Mutational analysis of a nanobody designed against Schaalia cardiffensis 2-isopropylmalate synthase

The surface covered by the nanobody comprised a helical stretch of charged and nonpolar side chains, the proline-containing segment after it, and a small patch near the C-terminus of the target chain. The target was 2-isopropylmalate synthase from Schaalia cardiffensis, of which this sequence may represent a single domain. All structures and binding effects described here were computed, not measured.

Target sequence: MGSIAELLGYSLTSEEPEDTHTRAQEDSDRIRETAMAAVLDETPLEPEAARANLRLVEDLDLDDLVLYAIIARIEHELHIQIPDASIGEWTTMEDLLTGVEAATR

Starting nanobody: EVQLLESGGGEVQPGGSLRLSCAASGFTFSVYSMSWYRQAPGKQREWVSVIFGSGGTRYAESVKGRFTISRDNAKNTLYLQMSSLRAEDTAVYYCAKEDYFSRSPDNYWGQGTLVTVKP

Folding the sequences together gives this model.
């Protein structure tokens, strides 16, 4: 039967063979890339200025019209629905990206 | 390890054309946005263009209509077709893997390829 080293060997044979870790990061990155592309397409934000800590109202000057245009694009591209209550809680780009990821689960 | 290698730079006359290439390895190329930046001597690096993983593109106003970014995901290669070149386009051009809004906010850069537009 499997030794403890075999169970720990999945941890011990490697941190690297869990391309599951790499795949999970790639899946997250795909979702975040889709959301970022929607923001960049609907705002004047320059790509080199894109940061997770940008504030949606204060830094990006989003009003409800632009925000819902961004959300509609994201919902279409990812085939998801984002609850209005969740959207109302977002203050930063990281909140938006995290909320979009949560809606894909 | 992420590796980016630019090529295709050279000297051209005003109005001329060049095509830059960037060979990428060490990551799943199709997932990430890829950009071109440039840096003229004594100036800050400036963004030129981006192509998203989804295929959409954006351009700095100074190059819009003259430069075209594209990618070939099967060959892991990014391109910049430059036309109607001007002296102000003289710079070292860098390929970059963008990692917008990720948990690791590092950008990866190539070594650059020099484009000189002779006056």
């Amino acid at each position: 039967m499997g030794s403890i080293a075999e169970l720990l060997g999945y941890s011990l044979t490697s941190e690297e063979p869990e391309d599951t870790h790499t795949r999970a990061q790639e899946d997250s990155d795909r979702i975040r890339e889709t959301a970022m592309a929607a923001v960049l397409d609907e705002t004047p934000l320059e790509p080199e200025a894109a940061r997770a800590n940008l504030r949606l109202v204060e830094d990006l000057d989003l009003d409800d019209l632009v925000l819902y245009a961004i959300i509609a694009r994201i919902e279409h591209e990812l085939h998801i629905q984002i609850p209005d209550a969740s959207i109302g809680e977002w203050t930063t780009m990281e909140d938006l990206l995290t909320g979009v990821e949560a809606a894909t689960r | 390890e992420v590796q980016l290698l630019e090529s295709g730079g050279g000297e051209v006359q005003p109005g001329g054309s060049l095509r830059l290439s960037c060979a990428a390895s060490g990551f799943t190329f199709s997932v990430y946005s890829m950009s071109w930046y440039r840096q003229a001597p004594g100036k800050q690096r400036e963004w030129v263009s981006v192509i998203f993983g989804s295929g959409g593109t954006r351009y700095a106003e100074s190059v819009k209509g003259r430069f075209t970014i594209s990618r070939d995901n099967a060959k892991n290669t990014l391109y910049l077709q430059m036309s109607s070149l001007r002296a102000e386009d003289t710079a070292v051009y860098y390929c970059a893997k963008e990692d917008y809004f990720s948990r690791s906010p590092d950008n990866y850069w190539g070594q650059g390829t020099l484009v000189t537009v002779k006056p």

Residues were numbered sequentially along each chain, without an antibody numbering scheme. Each mutant was built from and compared with the reference, meaning the best design up to that point, initially the starting nanobody.

F101T replaced a CDR3 phenylalanine that rested against target L97. Computed binding was essentially unchanged, and the mutation was not kept. The threonine lay against target R32 instead, suggesting that a small neutral side chain could find a compensating contact.

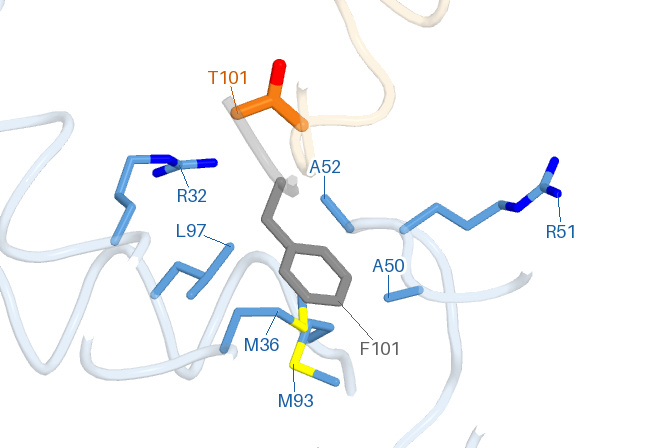
Binder mutation F101T, with the old side chain in gray, the new one in orange, and target residues including R32, M36 and L97 in blue. Only one of the repeated predictions is pictured each time, with dashes for its possible hydrogen bonds; the text goes by what most predictions agree on, which may be fewer bonds.

T28L/F101R altered the same phenylalanine along with a CDR1 threonine that hydrogen-bonded to target E26. The pair was disfavored by the calculation. No reliable binding geometry emerged, and the loss of the threonine hydroxyl could not be separated from the effect of placing a charge near target L97.

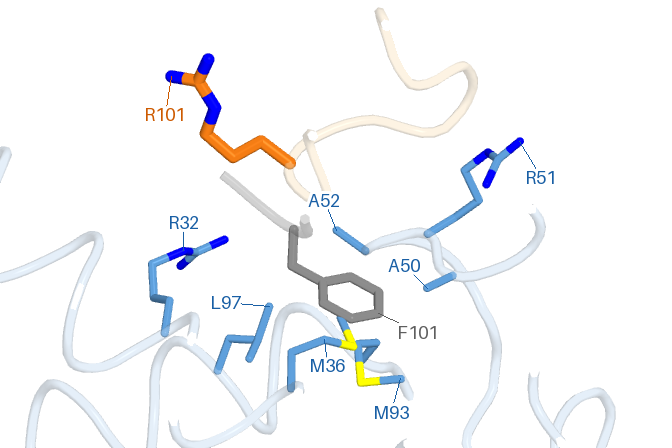
The F101R mutation of T28L/F101R, with target R32, R51 and L97.

R58V removed a CDR2 arginine that donated a hydrogen bond to the backbone of target L40. Computed binding went down. The mutant could not be placed on the target with confidence, plausibly because a valine side chain is short and has no donor for a backbone carbonyl.

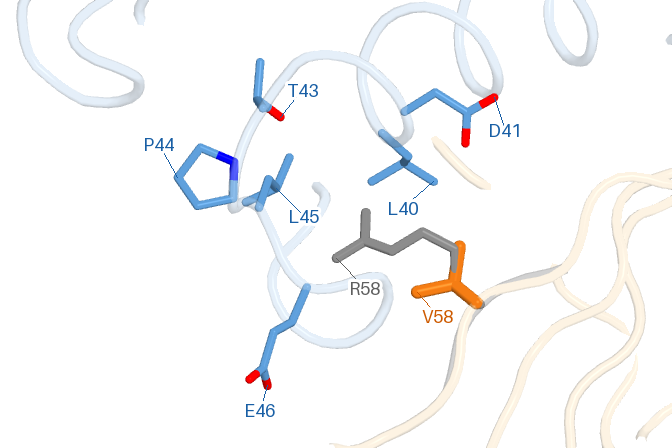
R58V with target L40, D41 and T43 through E46.

F101E put a carboxylate in place of the ring that touched target L97. This mutant was expected to be a weaker binder. Its pose was uncertain, although the cost of stripping water from a charge beside a leucine offered one explanation.

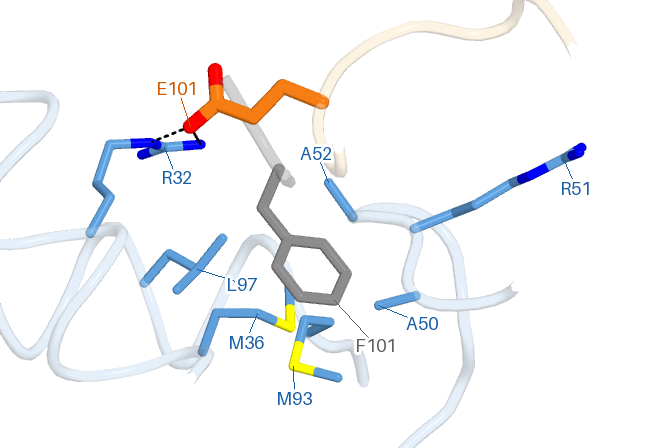
F101E with target R32, M36, R51 and L97.

R58A cut the arginine bonded to the target L40 backbone down to a methyl group. It was inferior by the score. As with valine, no dependable complex was obtained, consistent with a need for a long hydrogen-bond donor here.

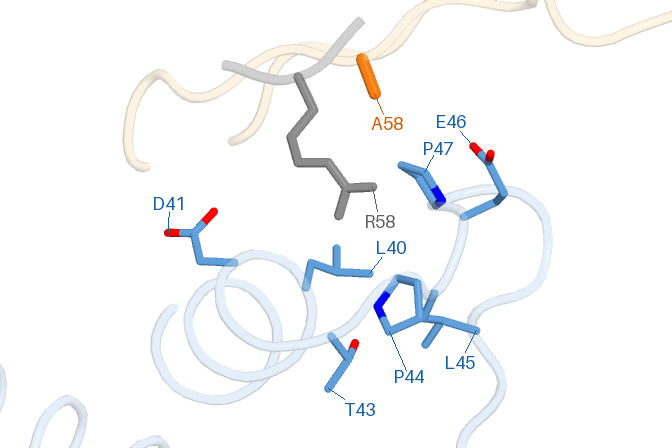
R58A with target L40, D41 and T43 through P47.

S102H enlarged a CDR3 serine that had no persistent contact with the target. The calculation showed no clear preference, and the reference was retained. The histidine only grazed target A52, probably too lightly to matter.

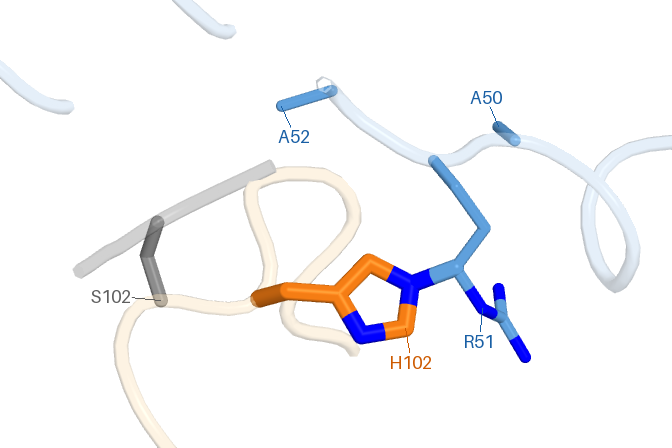
S102H with target A50, R51 and A52, the old binder superimposed on the new pose.

F52L/S102D changed that serine together with a CDR2 phenylalanine lying against target A37 and L40. Computed binding stayed about level, and neither mutation was carried forward. The leucine covered the same target residues and the aspartate found no lasting partner, so an aliphatic side chain appeared adequate at binder position 52, at least in this pairing.

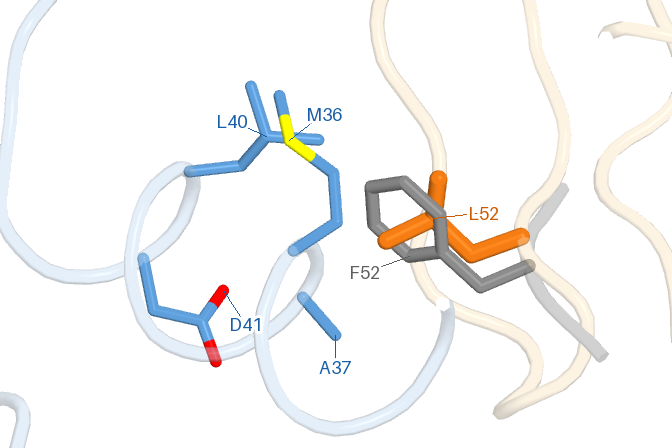
The F52L mutation of F52L/S102D, with target M36, A37, L40 and D41.

F101Y added a hydroxyl to the ring adjoining target L97. The calculation disfavored it. With no trustworthy pose, the contacts could not explain why tyrosine was penalized where threonine had been tolerated.

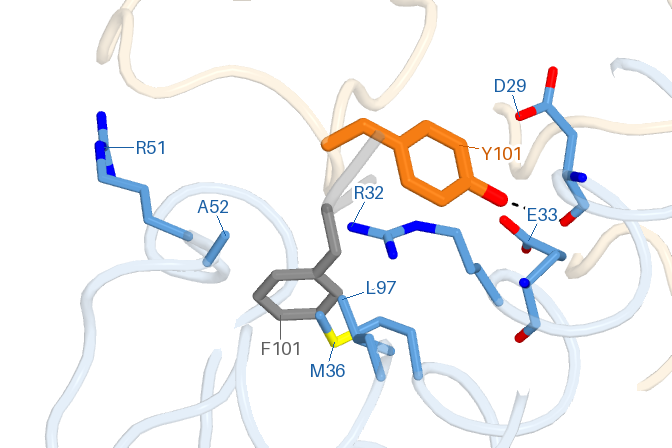
F101Y with target D29, R32, E33, M36 and L97.

S33D/F101W enlarged the same ring and replaced a CDR1 serine that hydrogen-bonded to target E33. Predicted binding fell. The arrangement of the complex was left in doubt; repulsion between the new aspartate and target E33, the bulk of tryptophan, or both could have been responsible.

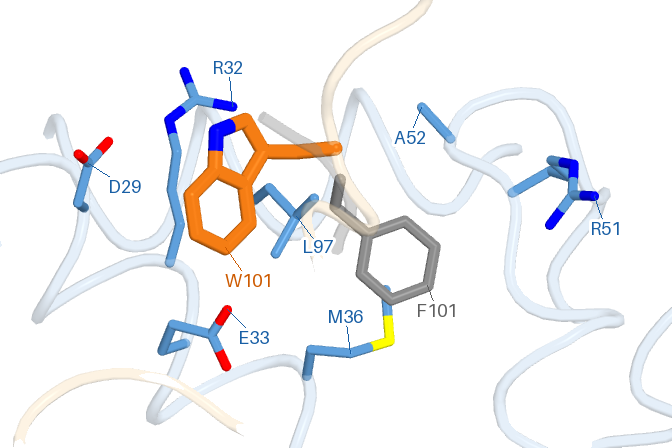
The F101W mutation of S33D/F101W, with target R32, E33, M36 and L97.

V31I/R103D changed a CDR1 valine that touched target R30 and a CDR3 arginine that hydrogen-bonded to target S28 while lying near the like charge of target R32. The mutant was superior by the score and became the reference. The isoleucine reached target E26 and D29 as well as R30, whereas the aspartate made no sustained contact. Binder W47 and P105 also gained contacts with target E46 and R51, respectively. Fuller packing and relief of charge repulsion were both plausible causes, but neither mutation was tested alone.

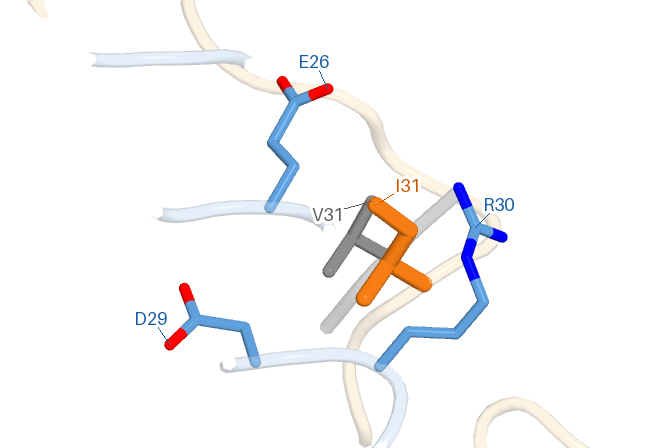
The V31I mutation of V31I/R103D, with target E26, D29 and R30.

R58Y replaced an arginine that, in the new reference, hydrogen-bonded to the backbone of target L40, T43, P44 and L45. The mutant was expected to bind more weakly. The tyrosine bonded to target D41 and the A37 backbone and leaned on L40 and P47. The nanobody also shifted, bringing its F52 against target M36 and parting its W47 from target E46. These new contacts apparently did not make up for releasing the backbone of the target loop.

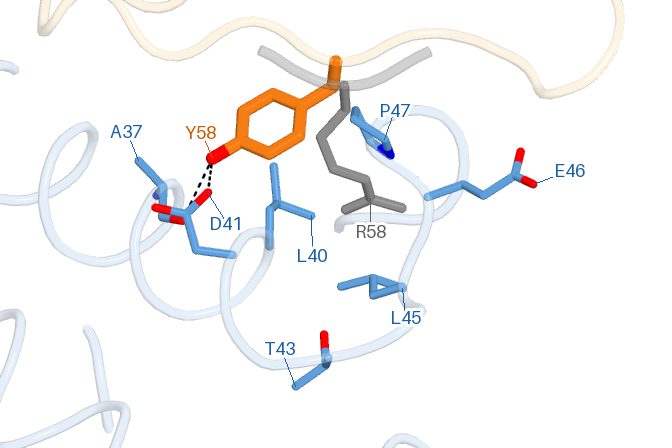
R58Y with target A37, L40, D41, T43, L45 and P47.

Y100M exchanged a CDR3 tyrosine that sat among target M36, L40, P47 and A50. Computed binding went up, and the mutation joined V31I/R103D in the reference. The methionine kept the contacts with target L40, P47 and A50, and its flexible, nonpolar chain may have suited this hydrophobic patch better than a rigid phenol. Changes elsewhere were mixed. Binder F101 gained a backbone hydrogen bond to target R32, but backbone bonds from binder S33 to target E33 and from binder R58 to target L45 were lost, and binder D103 came near the like charge of target E94.

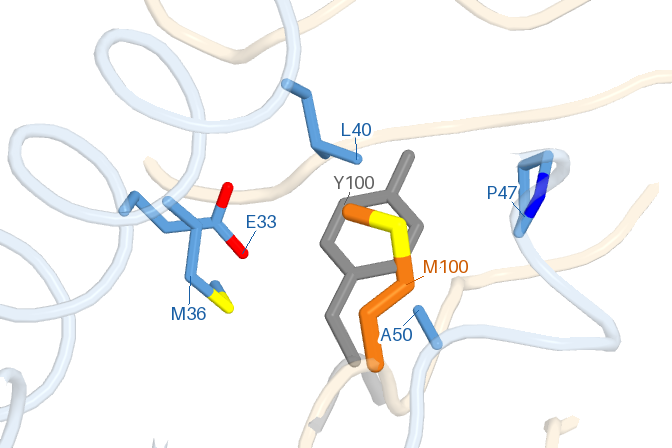
Y100M with target M36, L40, P47 and A50.

R58K substituted the arginine, which now bonded to the backbone of target L40 and T43 and formed a salt bridge with target D41. The calculation strongly favored this mutant, which became the reference. The lysine made no such salt bridge, but it bonded to the backbone of target L40, T43 and L45 and lay along L40. Its compact ammonium group probably fitted the cluster of carbonyls better than the broad, flat guanidinium. Binder S33 regained its backbone bond to target E33, binder M100 traded target A50 for M36, and binder F101 lost its bond to target R32.

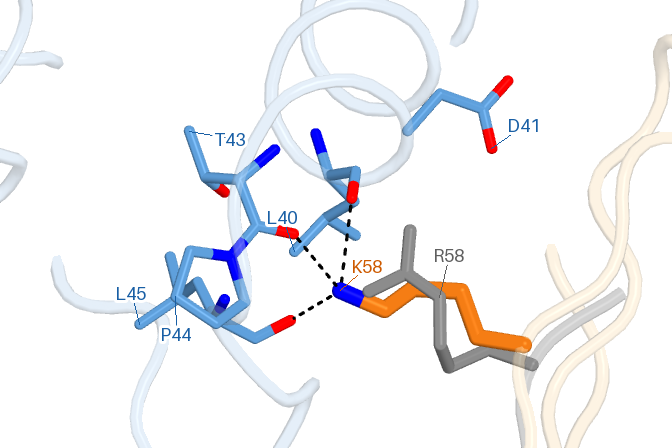
R58K with target L40, D41, T43, P44 and L45.

Y32N shortened a CDR1 tyrosine that hydrogen-bonded to target D29 and lay across D29 and E33. Computed binding dropped sharply. The asparagine merely brushed target E33 and seemed too short to supply either the packing or the hydrogen bond.

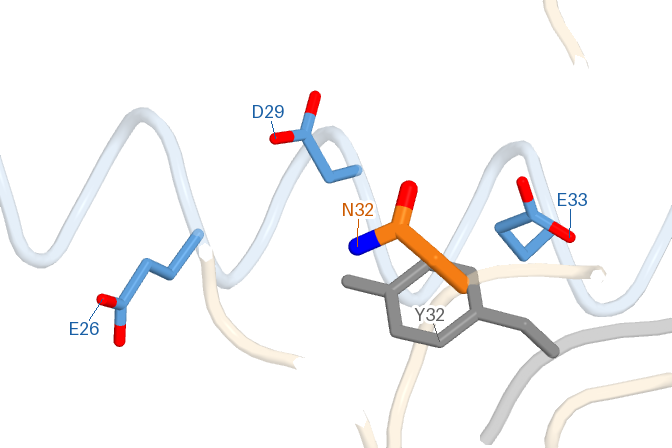
Y32N with target E26, D29 and E33.

V50E/E98A changed a CDR2 valine and a CDR3 glutamate, both in contact with target P47. The mutant was far inferior by the score. The new glutamate still met the proline, but the alanine did not, the nanobody moved, and framework Y37 lost contact with target E48. A charge pressed against the nonpolar proline ring and a gap left by the alanine could each have contributed.

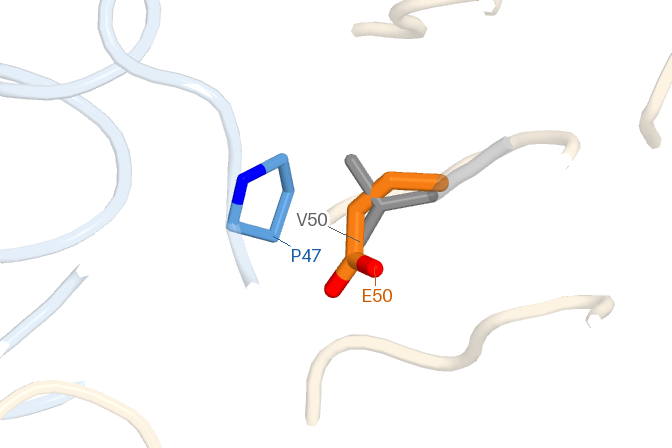
The V50E mutation of V50E/E98A, with target P47.

Y32K placed a positive charge where the tyrosine had covered target D29 and E33. A weaker binder was predicted. The lysine formed a salt bridge with target D29, which presumably was worth less than the lost ring packing and hydroxyl bond.

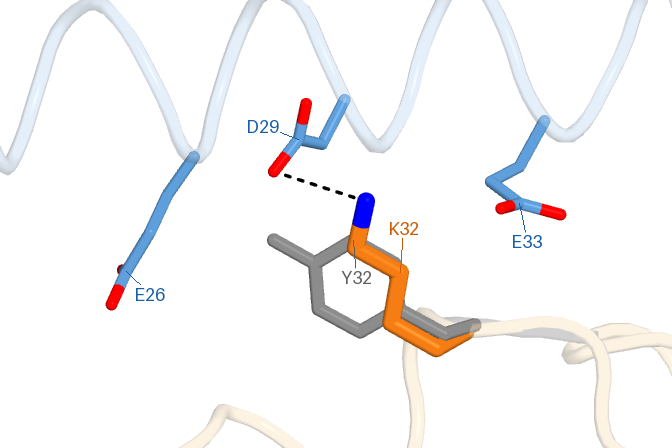
Y32K with target E26, D29 and E33.

T28K/F101V replaced the threonine bonded to target E26 and the CDR3 phenylalanine. In this reference the phenylalanine nestled among target M36, L40, L45, A50, R51 and M93, with a main-chain hydrogen bond to A50. The pair was strongly disfavored by the calculation. The lysine touched target E26 without bonding to it, the valine lay against target R32, M36 and L97 with a backbone bond to R32, and binder M100 regained target A50. Vacating the phenylalanine's site may have cost more than in the starting design, where the ring had been little engaged and threonine was tolerated, but the share due to T28K was unknown.

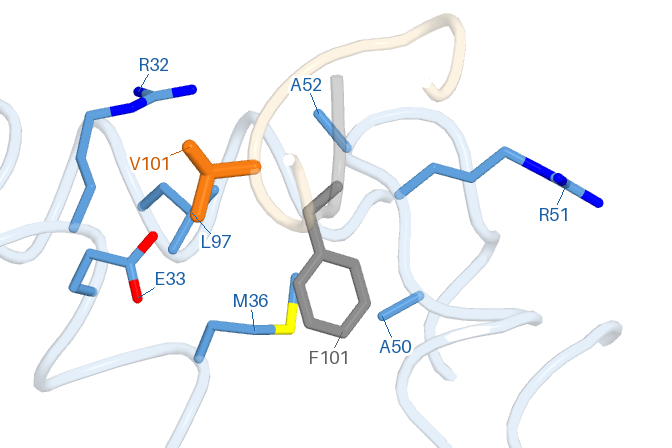
The F101V mutation of T28K/F101V, with target R32, M36, A50, R51 and L97.

I31K introduced a charge in place of the isoleucine spanning target E26, D29 and R30. Computed binding went down steeply. The lysine touched target E26 and formed salt bridges with E26 and D27, while binder F101 gained a contact with target V39 and a main-chain bond to target A52. Losing the packing against target D29 and R30 probably outweighed these gains, since surface salt bridges compete with water and often contribute little.

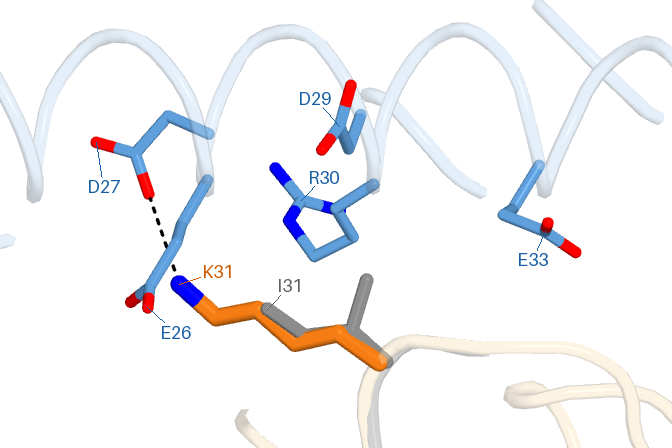
I31K with target E26, D27, D29 and R30.

Y32R exchanged the tyrosine over target D29 and E33 for arginine. It was inferior to the reference by the score. The arginine lay against target D29 and formed salt bridges with D29 and E33, but binder I31 lost contact with target R30. As with lysine, charge pairing seemed only a partial substitute for the fit of the ring.

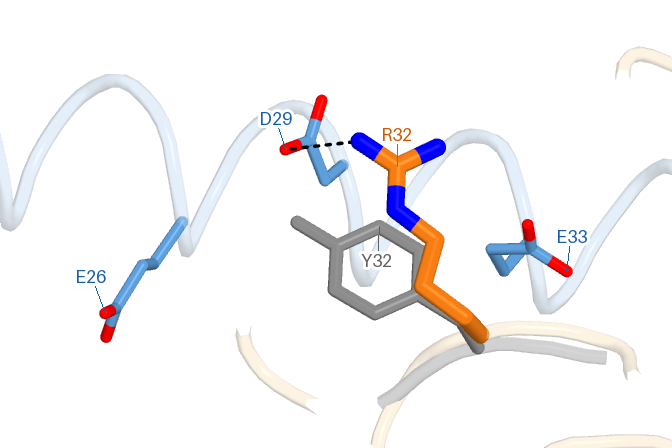
Y32R with target E26, D29 and E33.

The best design overall was V31I/R58K/Y100M/R103D. Its interface was modelled with confidence, and it was expected to be a much stronger binder than the starting nanobody.

Final nanobody: EVQLLESGGGEVQPGGSLRLSCAASGFTFSIYSMSWYRQAPGKQREWVSVIFGSGGTKYAESVKGRFTISRDNAKNTLYLQMSSLRAEDTAVYYCAKEDMFSDSPDNYWGQGTLVTVKP

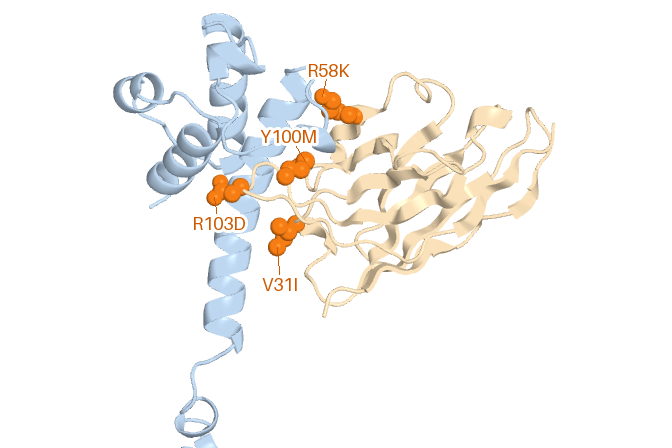
The final complex, with the target in pale blue, the binder in pale orange, and side chains that differ from the start as orange spheres.

Taken together, the predictions favored close packing and neutral hydrogen-bonding groups against the charged helix of the target. In CDR1, this meant isoleucine at position 31 across target E26, D29 and R30, and tyrosine at position 32 over target D29 and E33, flanked by binder T28 and S33 bonding to target E26 and E33. The backbone carbonyls of target L40, T43 and L45 were best served by lysine at binder position 58, with arginine second. The nonpolar surface around target M36, L40 and P47 was matched by methionine at binder position 100, phenylalanine at 101, valine at 50, and phenylalanine or possibly leucine at 52. Binder Y37, W47 and E98 completed the cover of target P47 and E48.

The predictions argued against trading the packing at binder positions 31 and 32 for salt bridges, however acidic the facing helix. They also disfavored asparagine at 32, short or aromatic side chains at 58, and glutamate or tyrosine at 101. Evidence from paired mutations, and therefore less certain, weighed against acidic residues at binder positions 33 and 50 and against keeping an arginine at 103 near target R32.